Interviewer: The target is a STAS domain-containing protein from Streptomyces: MDNDGVRVLPDEDDARVIVCRGELDMDTLAPLTAAVQRAVAHPDSRRIIIDVADVSFADSSMLNLLLAAHRSARLVLAGPLQKQFVRLLETTGANSILTIADSLPTARTLPLG

The starting minibinder is: MPTDEEIIEGAVDYLEEHKEELGVKYKDPDEPEAAEVFRNKKGQLLVTLAIIDDKGKKKSIVLIEDYDPDVDPKDFKVKKVVSNFR

In silico complex, binder last:
Amino acid sequence: MDNDGVRVLPDEDDARVIVCRGELDMDTLAPLTAAVQRAVAHPDSRRIIIDVADVSFADSSMLNLLLAAHRSARLVLAGPLQKQFVRLLETTGANSILTIADSLPTARTLPLG
Amino acid sequence: MPTDEEIIEGAVDYLEEHKEELGVKYKDPDEPEAAEVFRNKKGQLLVTLAIIDDKGKKKSIVLIEDYDPDVDPKDFKVKKVVSNFR
């Protein structure tokens, strides 16, 4: 079953928001990769938010995309994260690297260091 | 203090040495498409690698390593490997 679950929300002054859903792995990640690359290339001092509340599975390719984006931009993940995704982040300790908010509204306002 | 390049070289050496156990085959084992180093709050290193496998497919690997300032990076203890080759 194909997953077309990446949607870039209309530009706003405070954030660039990318919503993704479903299973994110090497076979499905290309649309998200492209959206993130475009957002990172033109940040305009805005945070980049990836809303992952509907992501049911994430693998190492998703994790590596998120870590690279974190290094290159003011990245926030908007949760709540589903169980498998939490486990991936806890197993690697990446949850202490990435900035994770409990919701999209919180992700828009969370202080970023 | 080792550089990120030294840490990445050590991670690539580890993958070469253990590639049969990990089920990973490289097109070019010495030149990953991308590599970065992160440090988590446990003080461990996350070494992220993007490689091209022997079938031309892009694969993503994360090595979680214990940092030890007293040893060569190639000898850091690898605690876990997370990858999408299964």
């Amino acid at each position: 079953m194909d997953n077309d679950g990446v949607r870039v929300l209309p530009d706003e002054d405070d954030a660039r928001v990318i919503v993704c859903r479903g299973e994110l792995d090497m076979d499905t990640l290309a649309p998200l990769t492209a959206a993130v690359q475009r957002a990172v290339a033109h940040p305009d001092s805005r945070r980049i938010i990836i809303d992952v509340a509907d992501v049911s599975f994430a693998d190492s390719s998703m994790l590596n995309l998120l870590l690279a984006a974190h290094r290159s931009a003011r990245l926030v993940l908007a949760g709540p994260l589903q169980k498998q995704f939490v486990r991936l982040l806890e197993t690697t300790g990446a949850n202490s690297i990435l900035t994770i908010a409990d919701s999209l509204p919180t992700a828009r306002t969370l202080p970023l260091g | 203090m080792p550089t990120d390049e030294e840490i990445i070289e050590g991670a690539v050496d580890y993958l070469e040495e253990h590639k049969e156990e990990l089920g990973v085959k490289y097109k070019d084992p010495d030149e990953p498409e991308a590599a970065e180093v992160f440090r988590n709050k446990k003080g461990q290193l996350l070494v992220t690698l993007a490689i091209i496998d022997d079938k031309g497919k892009k694969k993503s690997i994360v090595l979680i390593e214990d940092y030890d300032p007293d040893v060569d990076p190639k000898d850091f203890k690898v605690k876990k490997v997370v990858s999408n080759f299964r």

Designer: The structures and binding effects here are all computed estimates that would need experimental confirmation.

Interviewer: On binder strand 2, V37 makes a backbone hydrogen bond to target R71, and F38 rests against target L67, R71 and I97. With V37→D/F38→Y, would binding get stronger?

Designer: No, predicted binding weakens greatly. D37 loses its bond, while Y38 bonds to the backbone of target L67 but leaves I97. Either substitution could be responsible.

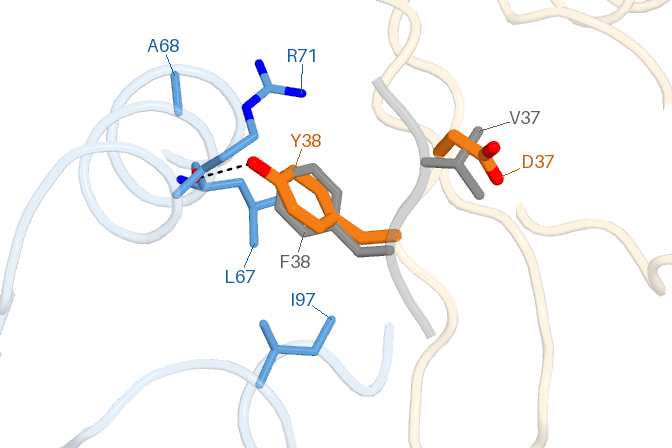
V37→D/F38→Y near target L67, R71 and I97, with old side chains gray, new ones orange and target residues blue. The close-ups each come from a single predicted structure, whose polar contacts are dashed; the description keeps to bonds found in a majority of the models.

Interviewer: V82, on strand 5, lies against target T92. Would V82→D make a stronger or weaker binder?

Designer: Weaker, by prediction. Aspartate only grazes target S60, L88 and T92, and its charge probably suits this partly nonpolar patch poorly.

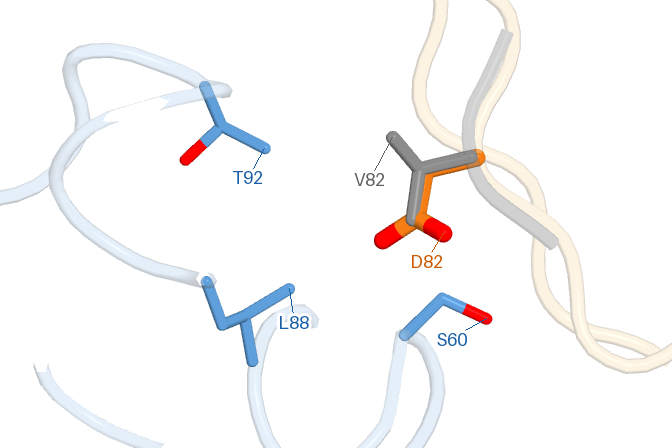
V82→D beside target S60, L88 and T92.

Interviewer: I64, on strand 4, also touches target T92. Does I64→M/V82→I improve complementarity?

Designer: No, predicted binding worsens greatly, and no reliable pose emerges. The reshaped side chains may crowd each other, though no contacts establish that.

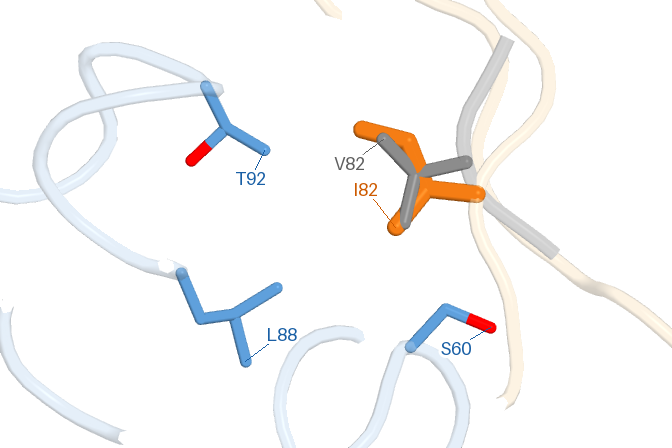
V82→I with target S60, L88 and T92.

Interviewer: R39, on strand 2, brushes target I97, and loop residue K42 has no stable contact. Would R39→L/K42→Y strengthen binding?

Designer: Yes, predicted binding strengthens, and this becomes the running best. L39 still only brushes I97, but Y42 lies on target G93, and binder S83 gains backbone bonds with target S60. Glycine may leave room for a flat ring, though neither substitution is isolated.

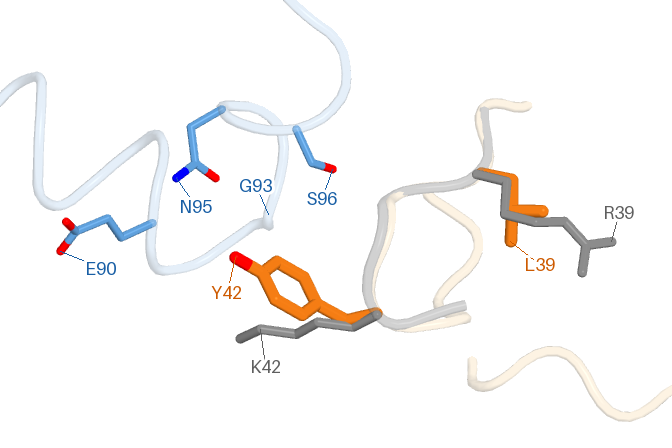
R39→L/K42→Y with target E90, G93, N95 and S96.

Interviewer: Loop residue F85 contacts target R87, L88 and T91, with a backbone bond to Q84. Is the binder stronger or weaker with F85→I?

Designer: Stronger, as modelled, so I85 joins the running best. It keeps target Q84 and T91, while binder N84 gains target F57 and D59, and binder V82 bonds to target S60. The smaller side chain may let the tail settle.

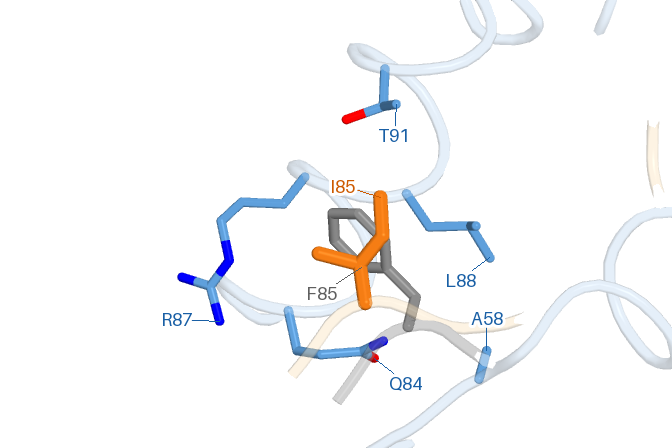
F85→I among target Q84, R87, L88 and T91.

Interviewer: The binder's own S60, on strand 4, touches target S61. Does S60→T improve the fit?

Designer: No, predicted binding is about unchanged, so serine stays. Threonine also reaches target S60, but gains and losses elsewhere may cancel.

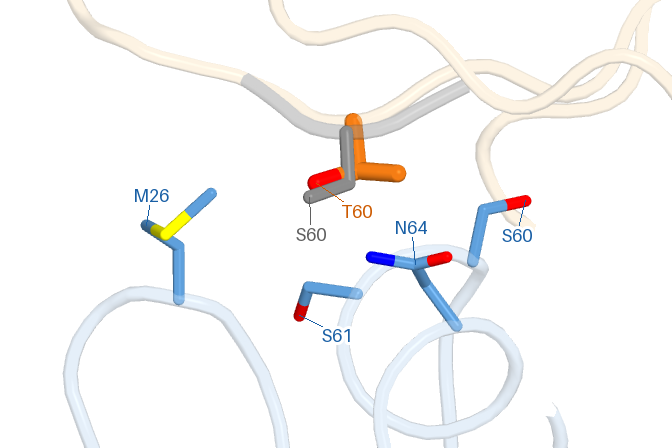
Binder S60→T near target M26, S60, S61 and N64.

Interviewer: Loop residue E33 has no lasting contact, and T48, on strand 3, meets target N64. Would E33→N/T48→Y strengthen binding?

Designer: No, it is predicted to weaken sharply. N33 stays free, while Y48 reaches target L67 and the T92 backbone. The pose shifts and binder N40 loses its bond to that backbone, suggesting tyrosine is too bulky.

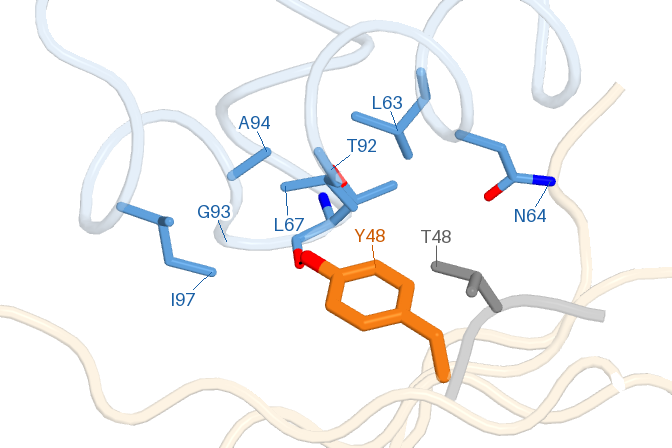
T48→Y amid target N64, L67 and T92.

Interviewer: L39 skims target I97, and loop residue F76 has no steady target partner. Stronger or weaker with L39→R/F76→L?

Designer: Much weaker in the prediction. The restored arginine still skims I97 and L76 gains nothing, so their contacts don't explain it. Losing phenylalanine might disturb the binder's fold.

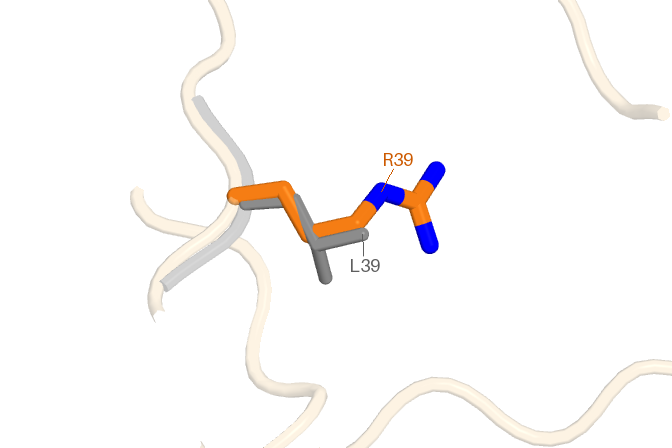
L39→R, with no target residue close enough to draw.

Interviewer: V62, on strand 4, lightly touches target S60, L63 and N64. Does V62→P improve complementarity?

Designer: No, computed binding is far worse, with no dependable pose. Proline lacks a backbone amide hydrogen and probably disrupts the strand.

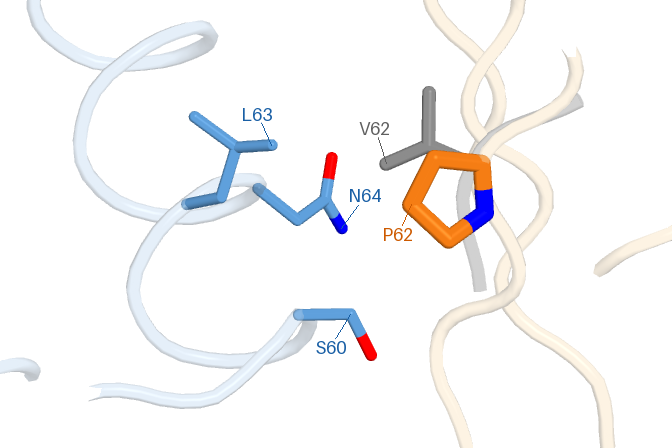
V62→P near target S60, L63 and N64.

Interviewer: Would I64→N, at the strand 4 contact with target T92, strengthen binding?

Designer: No, predicted binding drops steeply. Asparagine bonds to the backbones of target T91 and T92, but binder N40 loses its T92 bond. The new bonds may not repay that loss and the cost of shedding water.

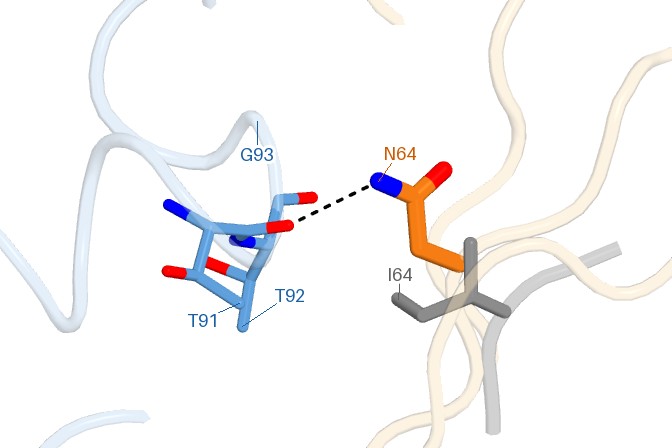
I64→N beside target T91, T92 and G93.

Interviewer: T48 meets target N64, and loop residue N84 rests on target F57 and D59. Would T48→Y/N84→D be stronger or weaker?

Designer: Far weaker, as computed. Y48 contacts target L67 and bonds to the T92 and A94 backbones, the pose shifts, and D84 loses contact. The large ring may again be displacing the binder.

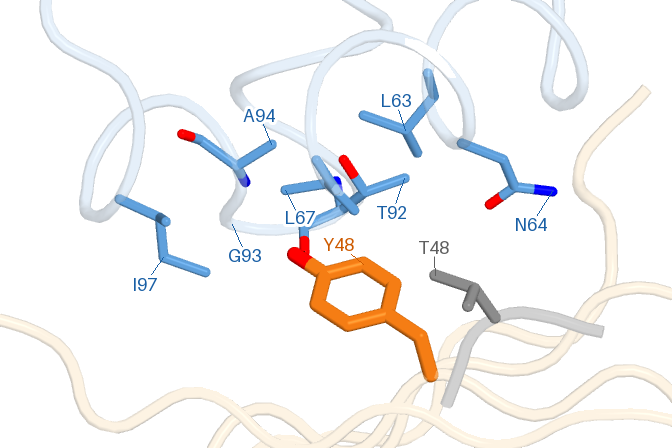
T48→Y with target N64, L67, T92 and A94.

Interviewer: Binder loop residue Y26 makes no persistent target contact. Does Y26→R improve the interface?

Designer: No, modelled binding worsens greatly. Arginine makes none either, yet backbone bonds from binder I61 and V82 disappear. The effect is presumably indirect, perhaps through the fold.

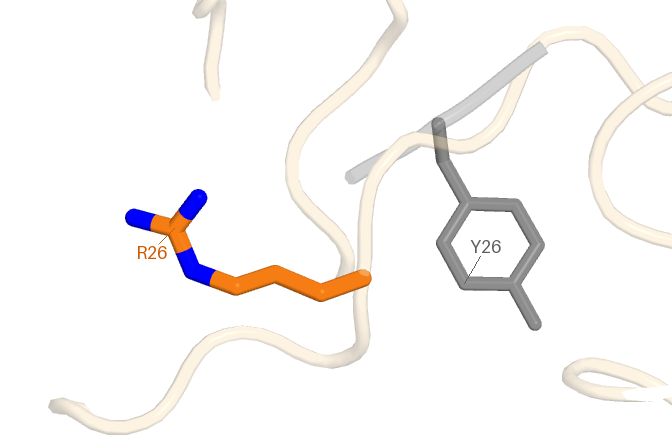
Y26→R, with the old binder laid onto the new pose and no target residue near enough to draw.

Interviewer: E36, on strand 2, lies against target A68 and forms a salt bridge with R71. Would E36→S strengthen binding?

Designer: No, it is expected to weaken greatly. Serine scarcely reaches R71, and is probably too short, as well as uncharged, to replace glutamate.

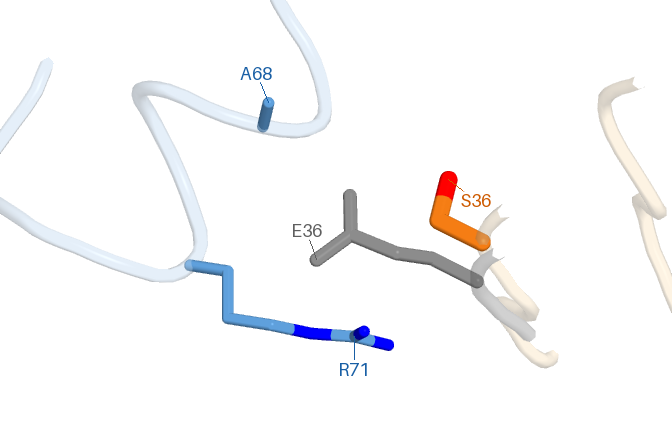
E36→S beside target A68 and R71.

Interviewer: E20, on helix 1, has no stable target contact, while T48 meets target N64. Stronger or weaker with E20→K/T48→Y?

Designer: Much weaker, by prediction. K20 stays free, Y48 lies against target S60, S61 and N64, and binder K57 loses its salt bridge with target D27. Tyrosine is the common suspect in these pairings, though it never appears alone.

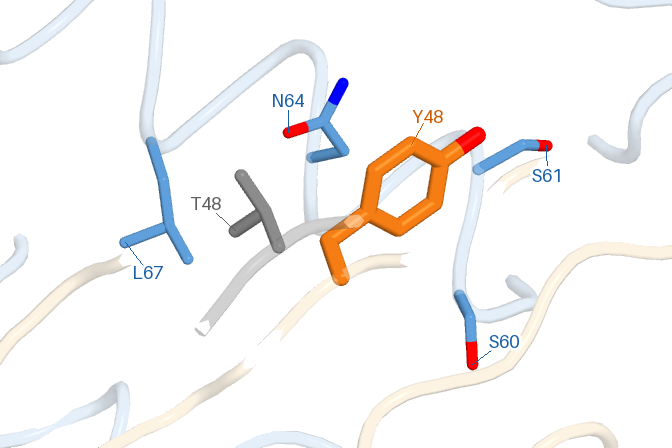
T48→Y near target S60, S61, N64 and L67.

Interviewer: V37 holds target R71 through a backbone bond. Does V37→Y improve complementarity?

Designer: No, predicted binding is far worse. That bond survives, but binder I61 and V82 lose theirs. Local contacts don't explain it; valine may help shape strand 2.

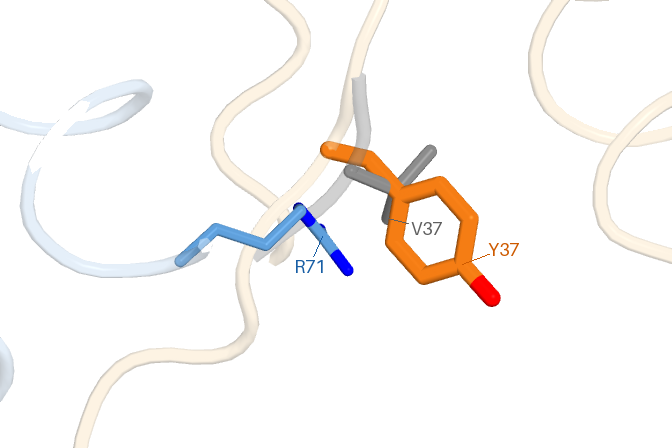
V37→Y beside target R71.

Interviewer: Would N84→D alone, next to target F57 and D59, strengthen binding?

Designer: No, predicted binding stays about the same, and asparagine remains. Aspartate keeps both contacts, which further implicates T48→Y in their earlier pairing.

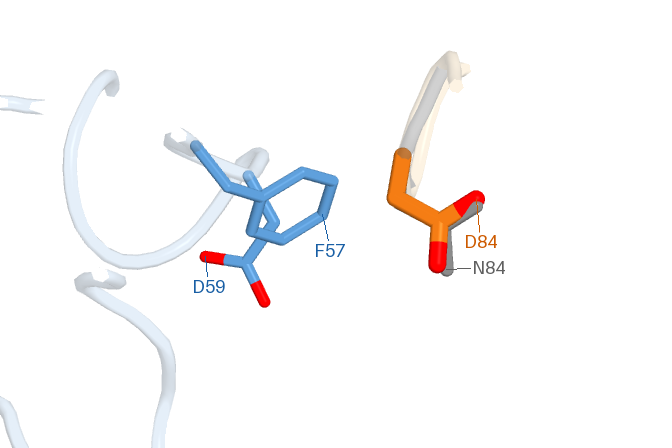
N84→D with target F57 and D59.

Interviewer: L49, on strand 3, just grazes target N64. Would L49→A be stronger or weaker?

Designer: Weaker, as modelled. Alanine still grazes it, but binder N84 leaves target F57. Leucine may support the sheet from within.

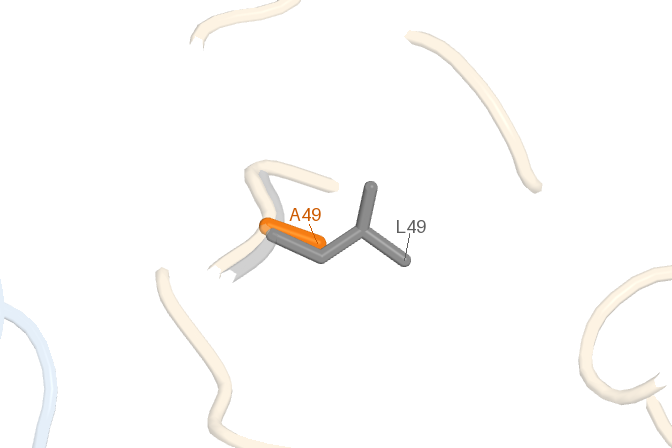
L49→A, with no target residue within drawing distance.

Interviewer: N40, on strand 2, bonds to the backbone of target T92 and touches G93 and I97. Does N40→T improve the fit?

Designer: No, computed binding worsens greatly. Only the G93 contact remains, probably because threonine lacks the reach of asparagine's amide.

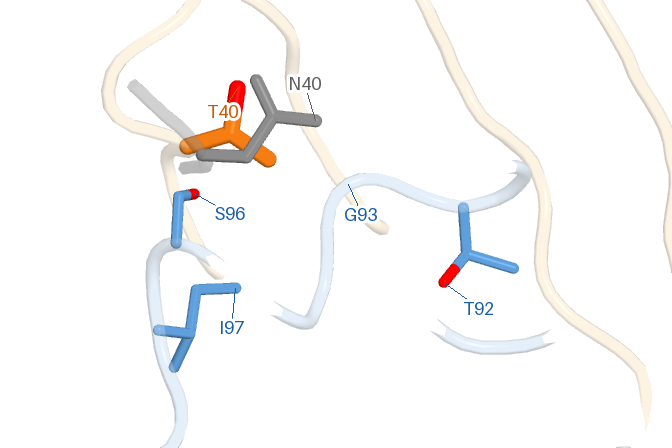
N40→T among target T92, G93, S96 and I97.

Interviewer: Which candidate is best overall?

Designer: The one carrying R39→L/K42→Y/F85→I, predicted to bind far better than the start, with a confidently modelled interface: MPTDEEIIEGAVDYLEEHKEELGVKYKDPDEPEAAEVFLNKYGQLLVTLAIIDDKGKKKSIVLIEDYDPDVDPKDFKVKKVVSNIR

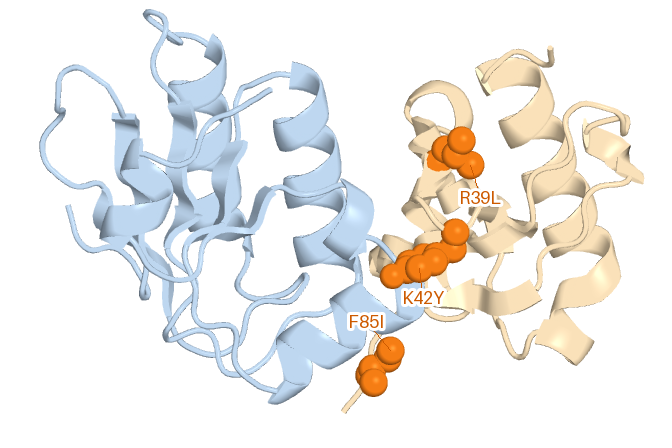
The whole final complex, with the target pale blue, the binder pale orange and the substituted side chains as orange spheres.

Interviewer: What does this target want from a binder?

Designer: The predictions favor a sheet laid against its helices. On binder strand 2, that means an acidic E36 for target R71, an aromatic F38 for target L67 and I97, and the N40 amide for the target's T92 backbone. They favor nonpolar binder residues I64 and V82 against T92, and a compact T48 facing target N64.

Around the edges, they favor binder L39 and Y42 together, with the ring on target G93, and isoleucine over phenylalanine at 85. The best model also has backbone bonds from binder V82 and S83 to target S60, and salt bridges from binder K57 and R86 to target D27 and E23, respectively.

They argue against tyrosine at binder 37 and probably 48, polar replacements at 64 or 82, and proline in strand 4. They also favor keeping binder Y26 and L49, which seem to matter despite making little or no contact with the target.